# Fitting a minibinder to the helices of heme oxygenase

A lone tryptophan stood among the arginines, glycines and aliphatic side chains of this mostly helical site. The target was heme oxygenase from Luteibacter, and the binder was a 63-residue miniprotein that touched it with three helices.

Target sequence: MTTLASPSRARRLAEATRPMHGELDSLIMAGQPFASRENYTRFLRMQYRLHRAADPLFHHAGYASLLPDLHERRRLPAVMDDLVALGVERPEREASPFADGIDAATGLGWLYVVEGSNLGAAILLKLAAKLELGPAFGASHLATPEDGRAGHWRGFVAALDAAELDDEEEQRAVEGAKAAFTHAVVLTRECFA

Starting binder: MLPEVAEAFELLEEYFAENGDSSDDDDDDDDDERIIKAFKRLVKQSPGSGSDIYRAILRQIEQ

Backbone model:
């Protein structure tokens, strides 16, 4: 018997953003990020800008209480290592929508989007290997977490679902996830231009 | 918006959020290998064969 309980928050966020998720994946792959190291560098700059924009969330005390391994989930250091490995100039600071403060519900939606990319990274890592890129060189930000991607994701989903949100906050989490996908689309277009 | 435009990466997220590993059956499998196998199944089982980008990715992985 499948559960008849209300869908989890993670599932509701996924359903609300499904078309935008598909649009983003299509846009990234249209840039052919694994056809050459030059194209991969464009993808890497997009990843840097996205993770830089989201980075204030990984320092938020409320999220740290909800998810004790929050700081270990930051991929920004690995993205920066990958930029160095590919000889990309030190990137400028990226503006963050959270620079002037964090609405906690909105930020949860953003975290959902950022953390959700870890499963697809397994497939991307296979593609990166054709360019001789991997966890040891150039694609460390796509590497498998020590506790495994599925367990890592499930731990995030459990923390996300455990947060206590009222109806207005639920809607702001949905809008946050949509805003994160919109932001990623804009960055992808800019970086592959 | 077309409902069948569910993207395979999102389906992976839903699958692994709800479908745990069996602790007995998968302790030797690489976590990435399990995810890649699930990706292949999801792409091949999509009504209308899924989106062109995921089939292209699958072909590249299998080369």
């Amino acid at each position: 018997m499948t559960t008849l309980a209300s869908p989890s928050r993670a599932r509701r966020l996924a359903e609300a953003t499904r078309p935008m998720h598909g649009e983003l994946d299509s846009l990234i792959m249209a840039g052919q990020p694994f056809a050459s190291r030059e194209n991969y560098t464009r993808f890497l700059r997009m990843q840097y800008r996205l993770h830089r924009a989201a980075d204030p969330l990984f320092h938020h005390a409320g999220y740290a209480s909800l998810l004790p391994d929050l700081h270990e989930r930051r991929r920004l250091p690995a993205v920066m290592d990958d930029l160095v490995a590919l000889g990309v100039e030190r990137p400028e600071r990226e503006a963050s929508p959270f620079a002037d403060g964090i609405d906690a519900a909105t930020g949860l939606g953003w975290l959902y989007v950022v953390e959700g990319s870890n499963l697809g990274a397994a497939i991307l890592l296979k593609l990166a290997a054709k360019l001789e890129l991997g966890p040891a060189f150039g694609a460390s930000h796509l590497a498998t977490p020590e506790d495994g991607r599925a367990g890592h994701w499930r731990g995030f989903v459990a923390a996300l679902d455990a947060a206590e949100l009222d109806d207005e906050e639920e809607q702001r989490a949905v809008e946050g996830a949509k805003a994160a996908f919109t932001h990623a689309v804009v960055l992808t277009r800019e970086c592959f231009a | 918006m077309l409902p069948e435009v569910a993207e395979a990466f999102e389906l992976l997220e839903e699958y692994f959020a709800e479908n745990g590993d069996s602790s007995d059956d998968d302790d030797d499998d690489d976590d990435d290998e399990r995810i890649i196998k699930a990706f292949k199944r999801l792409v091949k089982q999509s009504p209308g064969s899924g989106s062109d980008i995921y089939r292209a990715i699958l072909r590249q992985i299998e080369q």

All structures and binding outcomes described here were computational predictions, with none measured in an experiment. Each mutant was made from the incumbent, the best binder so far, and compared with it.

## The ends of the interface

I61V, in the binder's third helix, was disfavored by the calculation. Valine still lay against target K126 and L127, as isoleucine had, but neighboring binder Q60 lost contact with L127. The shorter side chain may have filled this patch less well.

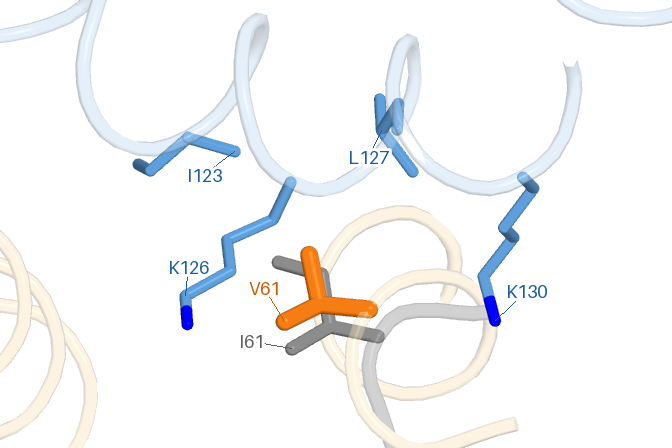
Binder mutation I61V near target K126 and L127, with the old side chain gray, the new one orange and target residues blue. Throughout, dashed lines are the polar contacts of just the one model drawn; the text goes by what most predictions agree on, which may be fewer bonds.

F16V, in the first helix, left the prediction about level. Valine kept phenylalanine's contacts with target L119 and A150 and its backbone hydrogen bond to R154, and also touched the tryptophan, W153. The aromatic ring seemed dispensable, but the starting design remained the incumbent.

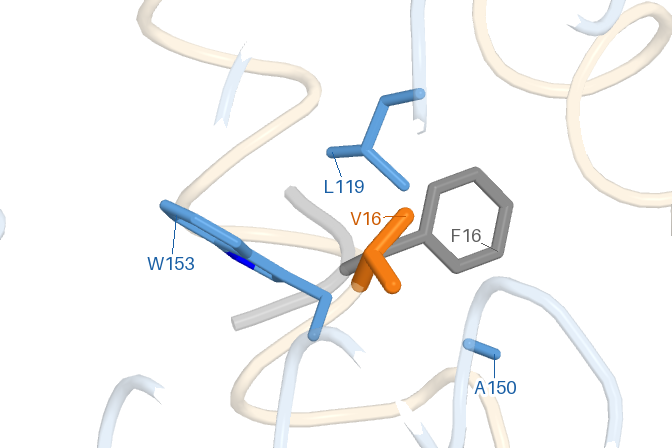
F16V beside target L119, A150 and W153.

## The first helix and the binder's loops

The calculation strongly disfavored the combination of E7Q, E10K, D31E and D32G. No reliable bound structure emerged. In the incumbent, binder E10 and D32 formed salt bridges with target R18 and R149, respectively. Reversing one charge and deleting the other was a plausible cause, though no mutation was isolated.

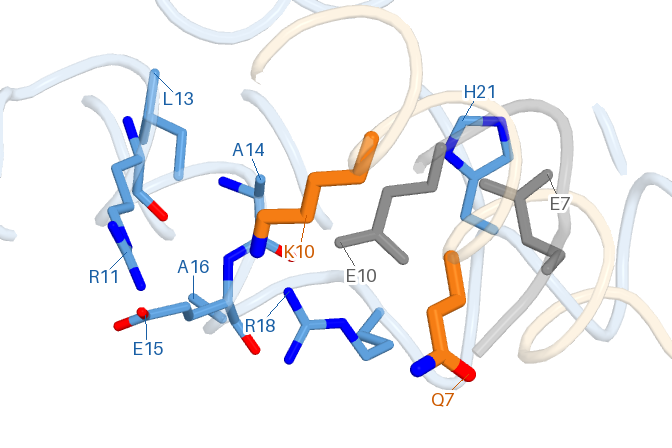
E10K and E7Q, laid onto the earlier pose, near target A14, R18 and H21.

E10M with E13R made little difference and was not kept. Methionine gave up the salt bridge to target R18 but packed against A14, R18 and H21. Arginine retained position 13's contacts and added hydrogen bonds to the backbone of target Y112 and V113, so gains may have offset the loss.

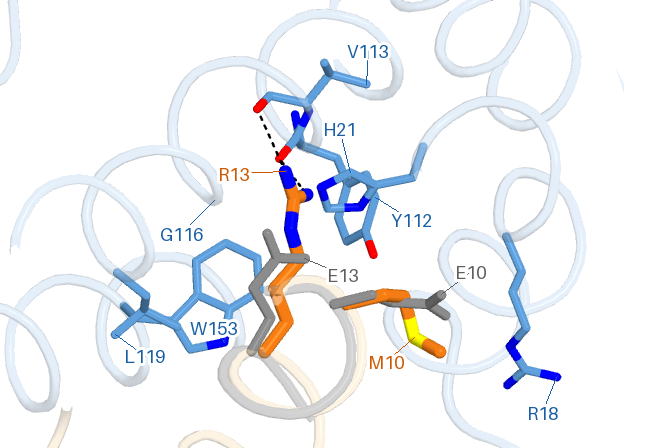
E13R and E10M among target R18, H21, Y112, V113 and W153.

E7N with Q60L was favored by the calculation and became the incumbent. In the loop before the first helix, glutamate had rested on target G22, whereas asparagine touched H21 and hydrogen-bonded to D25. Binder L60 simply kept glutamine's contacts with target L127 and K130. A neutral donor should suit an aspartate better than another acid does, but the two mutations' contributions were not separated.

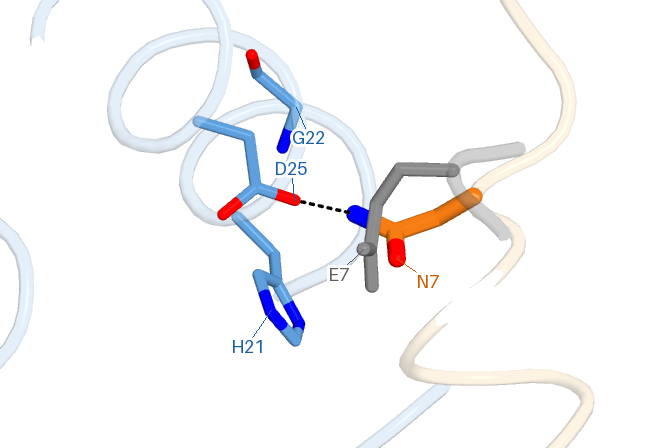
E7N beside target H21, G22 and D25.

D24E, in the binder's acidic loop, had no appreciable effect and was dropped. Neither side chain made a lasting contact with the target.

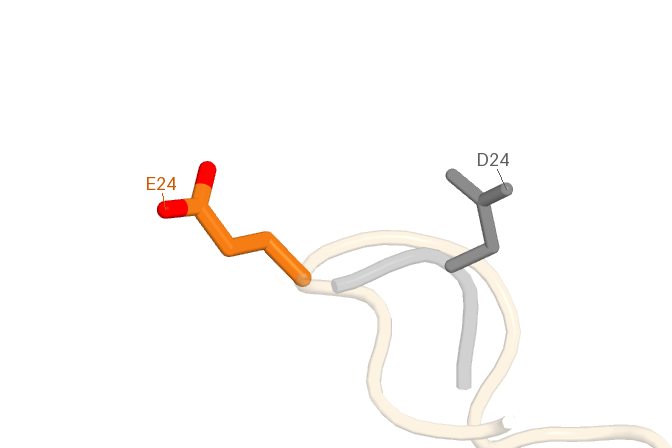
D24E, with the old binder laid onto the new pose and no target residue near enough to draw.

The calculation favored E13Q, which was carried forward. Glutamine preserved the packing against target G116, L119 and W153 and added a hydrogen bond to the G116 backbone. An amide can donate to a backbone carbonyl, which a charged glutamate cannot, and it is less costly to bury. Since arginine had also bonded to target backbone without a net gain, albeit alongside E10M, neutrality may have mattered too.

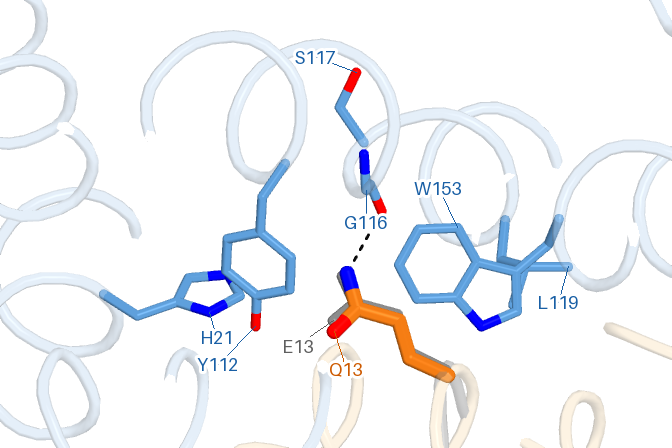
E13Q beside target G116, L119 and W153.

With A17V, the prediction hardly moved and the incumbent stayed. Alanine had only grazed target W153 and R154, while valine reached V157. Binder E14 meanwhile lost a salt bridge to target R11, perhaps cancelling any benefit.

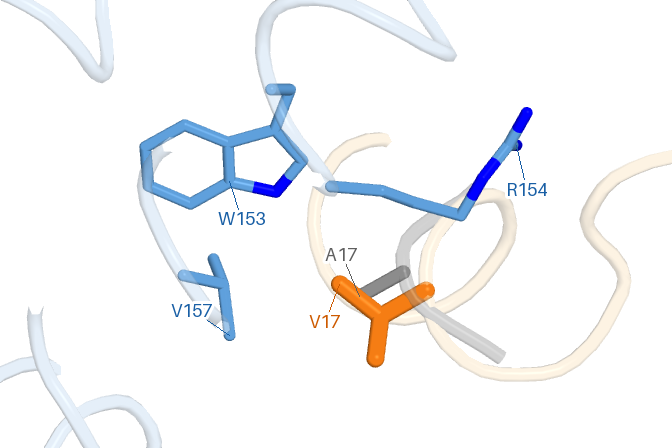
A17V near target W153, R154 and V157.

## The second and third helices

I53V with L60E was neither favored nor disfavored, and was set aside. Position 53 shifted from target D25 and S26 to S26 and M29, while binder E60 formed a salt bridge with target K130. Such a peripheral ion pair may be worth little when water competes for both charges.

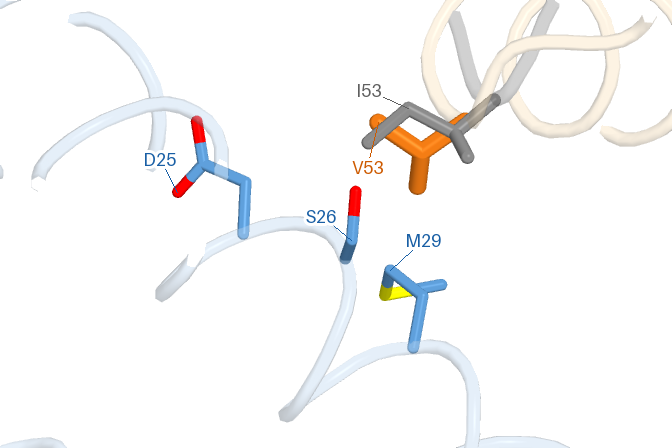
I53V against target D25, S26 and M29.

D31L with F39Y was heavily disfavored. Leucine still touched target G148 but could not make aspartate's hydrogen bond to the R149 backbone. Tyrosine packed on target I123 as phenylalanine had, and binder N7 lost its bond to target D25. Either the missing polar group at 31 or the added hydroxyl at 39 could have been responsible.

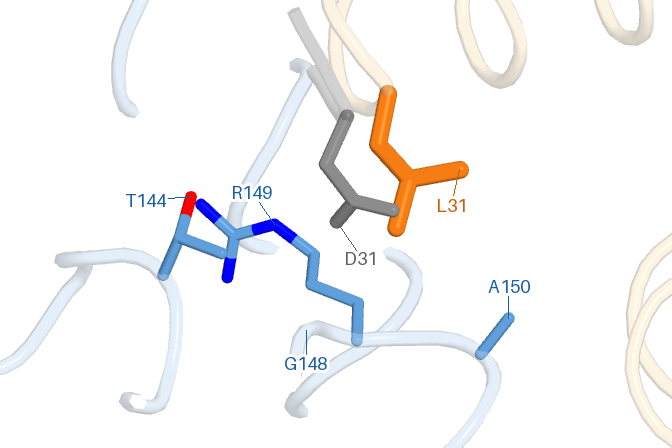
D31L near target G148, R149 and A150.

E10D, D31E, A38I and I53V together were favored, giving a new incumbent. Binder E31 hydrogen-bonded to the backbone of both target R149 and A150, where the shorter aspartate had reached only R149. Binder D10 kept the salt bridge to target R18 and traded packing for a hydrogen bond to H21. Binder V53 settled on target M29, and I38 made no persistent contact. Elsewhere, binder E33 paired with target K126. The longer reach at 31 was an attractive explanation, though it was not tested alone.

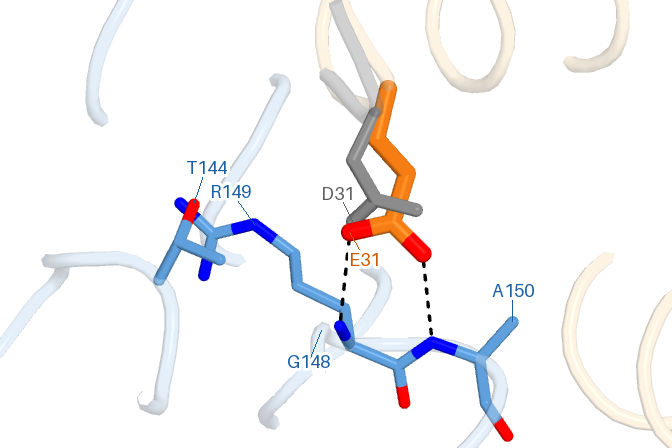
D31E beside target G148, R149 and A150.

## Positions facing the target's charged residues

The calculation disfavored E14K with D32Q by a wide margin. It gave no trustworthy pose, so only the old contacts offered clues. Binder E14 had paired with target R11, while D32 had paired with R149, hydrogen-bonded to T144 and touched A122. The mutant put a positive charge opposite one arginine and removed the negative charge opposite the other.

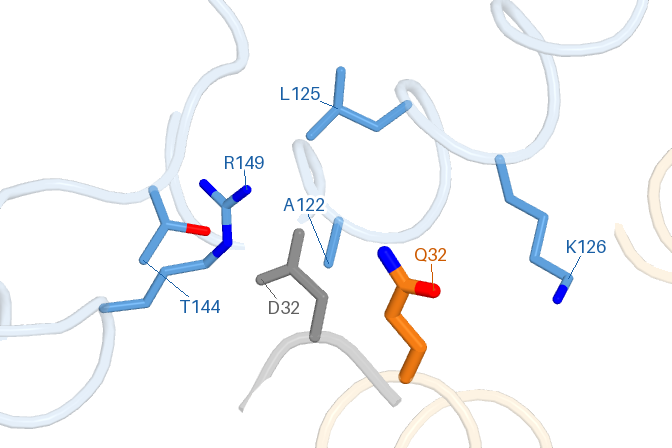
D32Q near target A122, T144 and R149.

A mutant carrying E14K, I35V, Y54W and I57R was strongly disfavored. Lysine touched target R11 without a salt bridge, and binder V35 kept target A122 but lost L119 and R149. Tryptophan retained tyrosine's bond to target D25 and reached G120 and I123. Arginine left target M29 to pair with D25, which lost its bond to binder N7. Charge repulsion, thinner packing or competition for that aspartate might each have outweighed the new contacts.

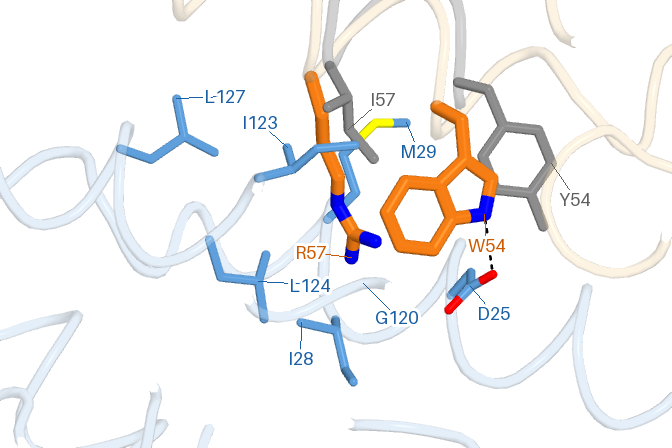
I57R and Y54W among target D25, M29, I123 and L127.

Reverting one position with D10E left the calculation indifferent, and aspartate stayed. Glutamate kept the salt bridge to target R18 and exchanged the H21 hydrogen bond for packing on A14 and R18. Either acid served, suggesting that E10D had contributed little to the earlier gain.

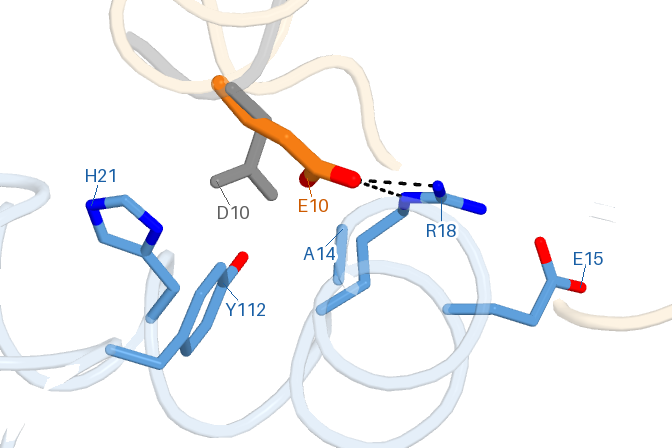
D10E near target A14, R18 and H21.

Combining D10E with A17V also came out about even and was not adopted. Glutamate again paired with target R18, valine again reached V157, and binder E14 again lost its salt bridge to R11. Two individually neutral mutations stayed neutral together.

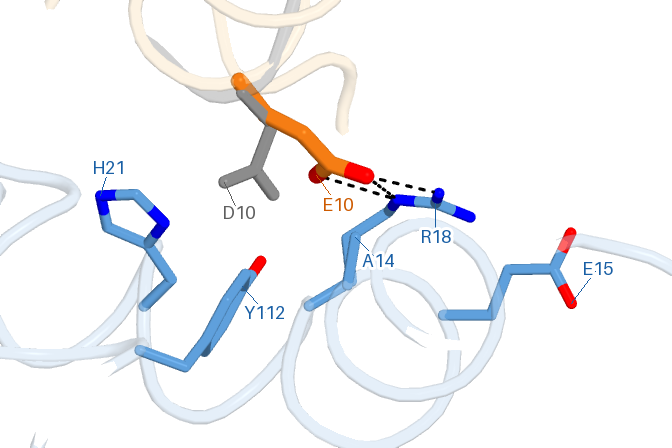
D10E, in the mutant also carrying A17V, beside target A14, R18 and H21.

E14L with N19H was likewise a draw, leaving the incumbent in place. Leucine replaced the salt bridge to target R11 with packing on R11 and A14, while binder loop position 19 had no stable contact before or after. Binder Q13's bond to target G116 also disappeared at no evident cost. Position 14 evidently did not need an acid, so any harm from E14K more likely came from its positive charge.

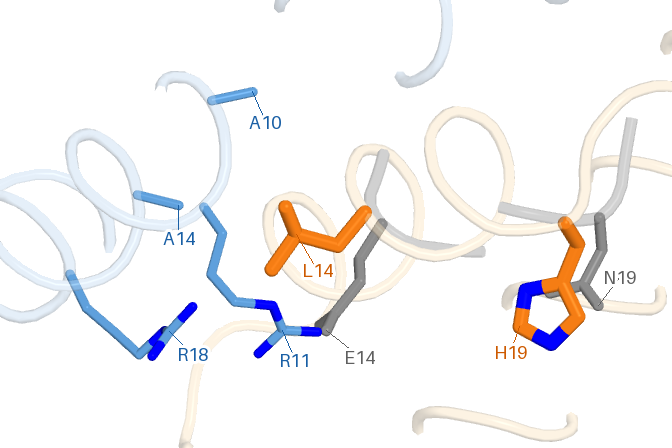
E14L and N19H near target R11, A14 and R18.

Y54N was disfavored by the calculation. Tyrosine had both packed against target D25 and hydrogen-bonded to it, whereas asparagine made no sustained target contact. Although it was also a donor, it was probably too short to span the gap from the third helix.

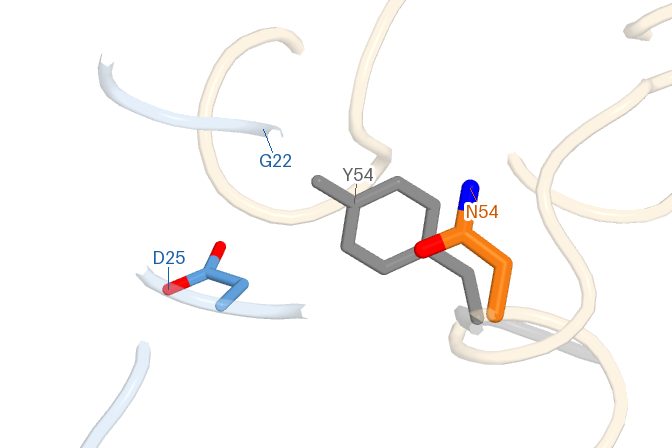
Y54N near target G22 and D25.

## What the site asked of a binder

The best design carried E7N, E10D, E13Q, D31E, A38I, I53V and Q60L, and the calculation strongly favored it over the start, with a confidently modelled interface.

Final binder: MLPEVANAFDLLQEYFAENGDSSDDDDDDDEDERIIKIFKRLVKQSPGSGSDVYRAILRLIEQ

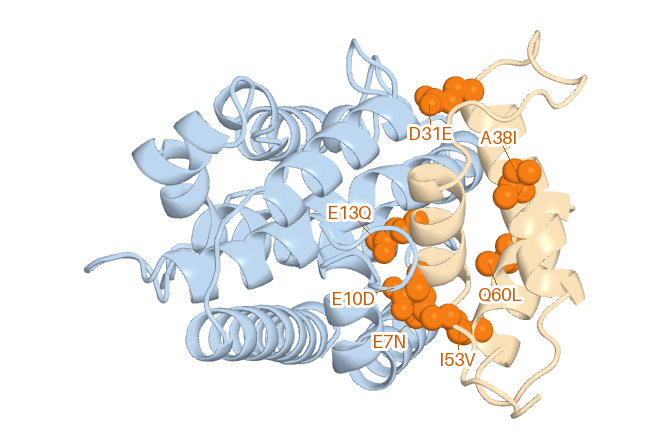
The final complex, with the target pale blue, the binder pale orange and the side chains that differ from the start as orange spheres.

The predictions favored polar anchors around a hydrophobic center. On the binder, that meant glutamine at 13 against target G116 and W153, acids at 31 and 32 facing the target's R149 region, and either acid at 10 opposite target R18. Target D25 was best served by asparagine at binder position 7 and a long aromatic donor, tyrosine, at 54. Binder F9, I35, I36, F39 and I61 covered the target's L119, A122, I123 and L127 surface.

Binder positions 16, 17, 24, 53 and 60 tolerated the changes tried. The predictions argued against shortening I61 or Y54. More tentatively, because these mutations came in groups, they argued against lysine at 10 or 14 opposite the target's arginines and against removing the acid at 31 or 32.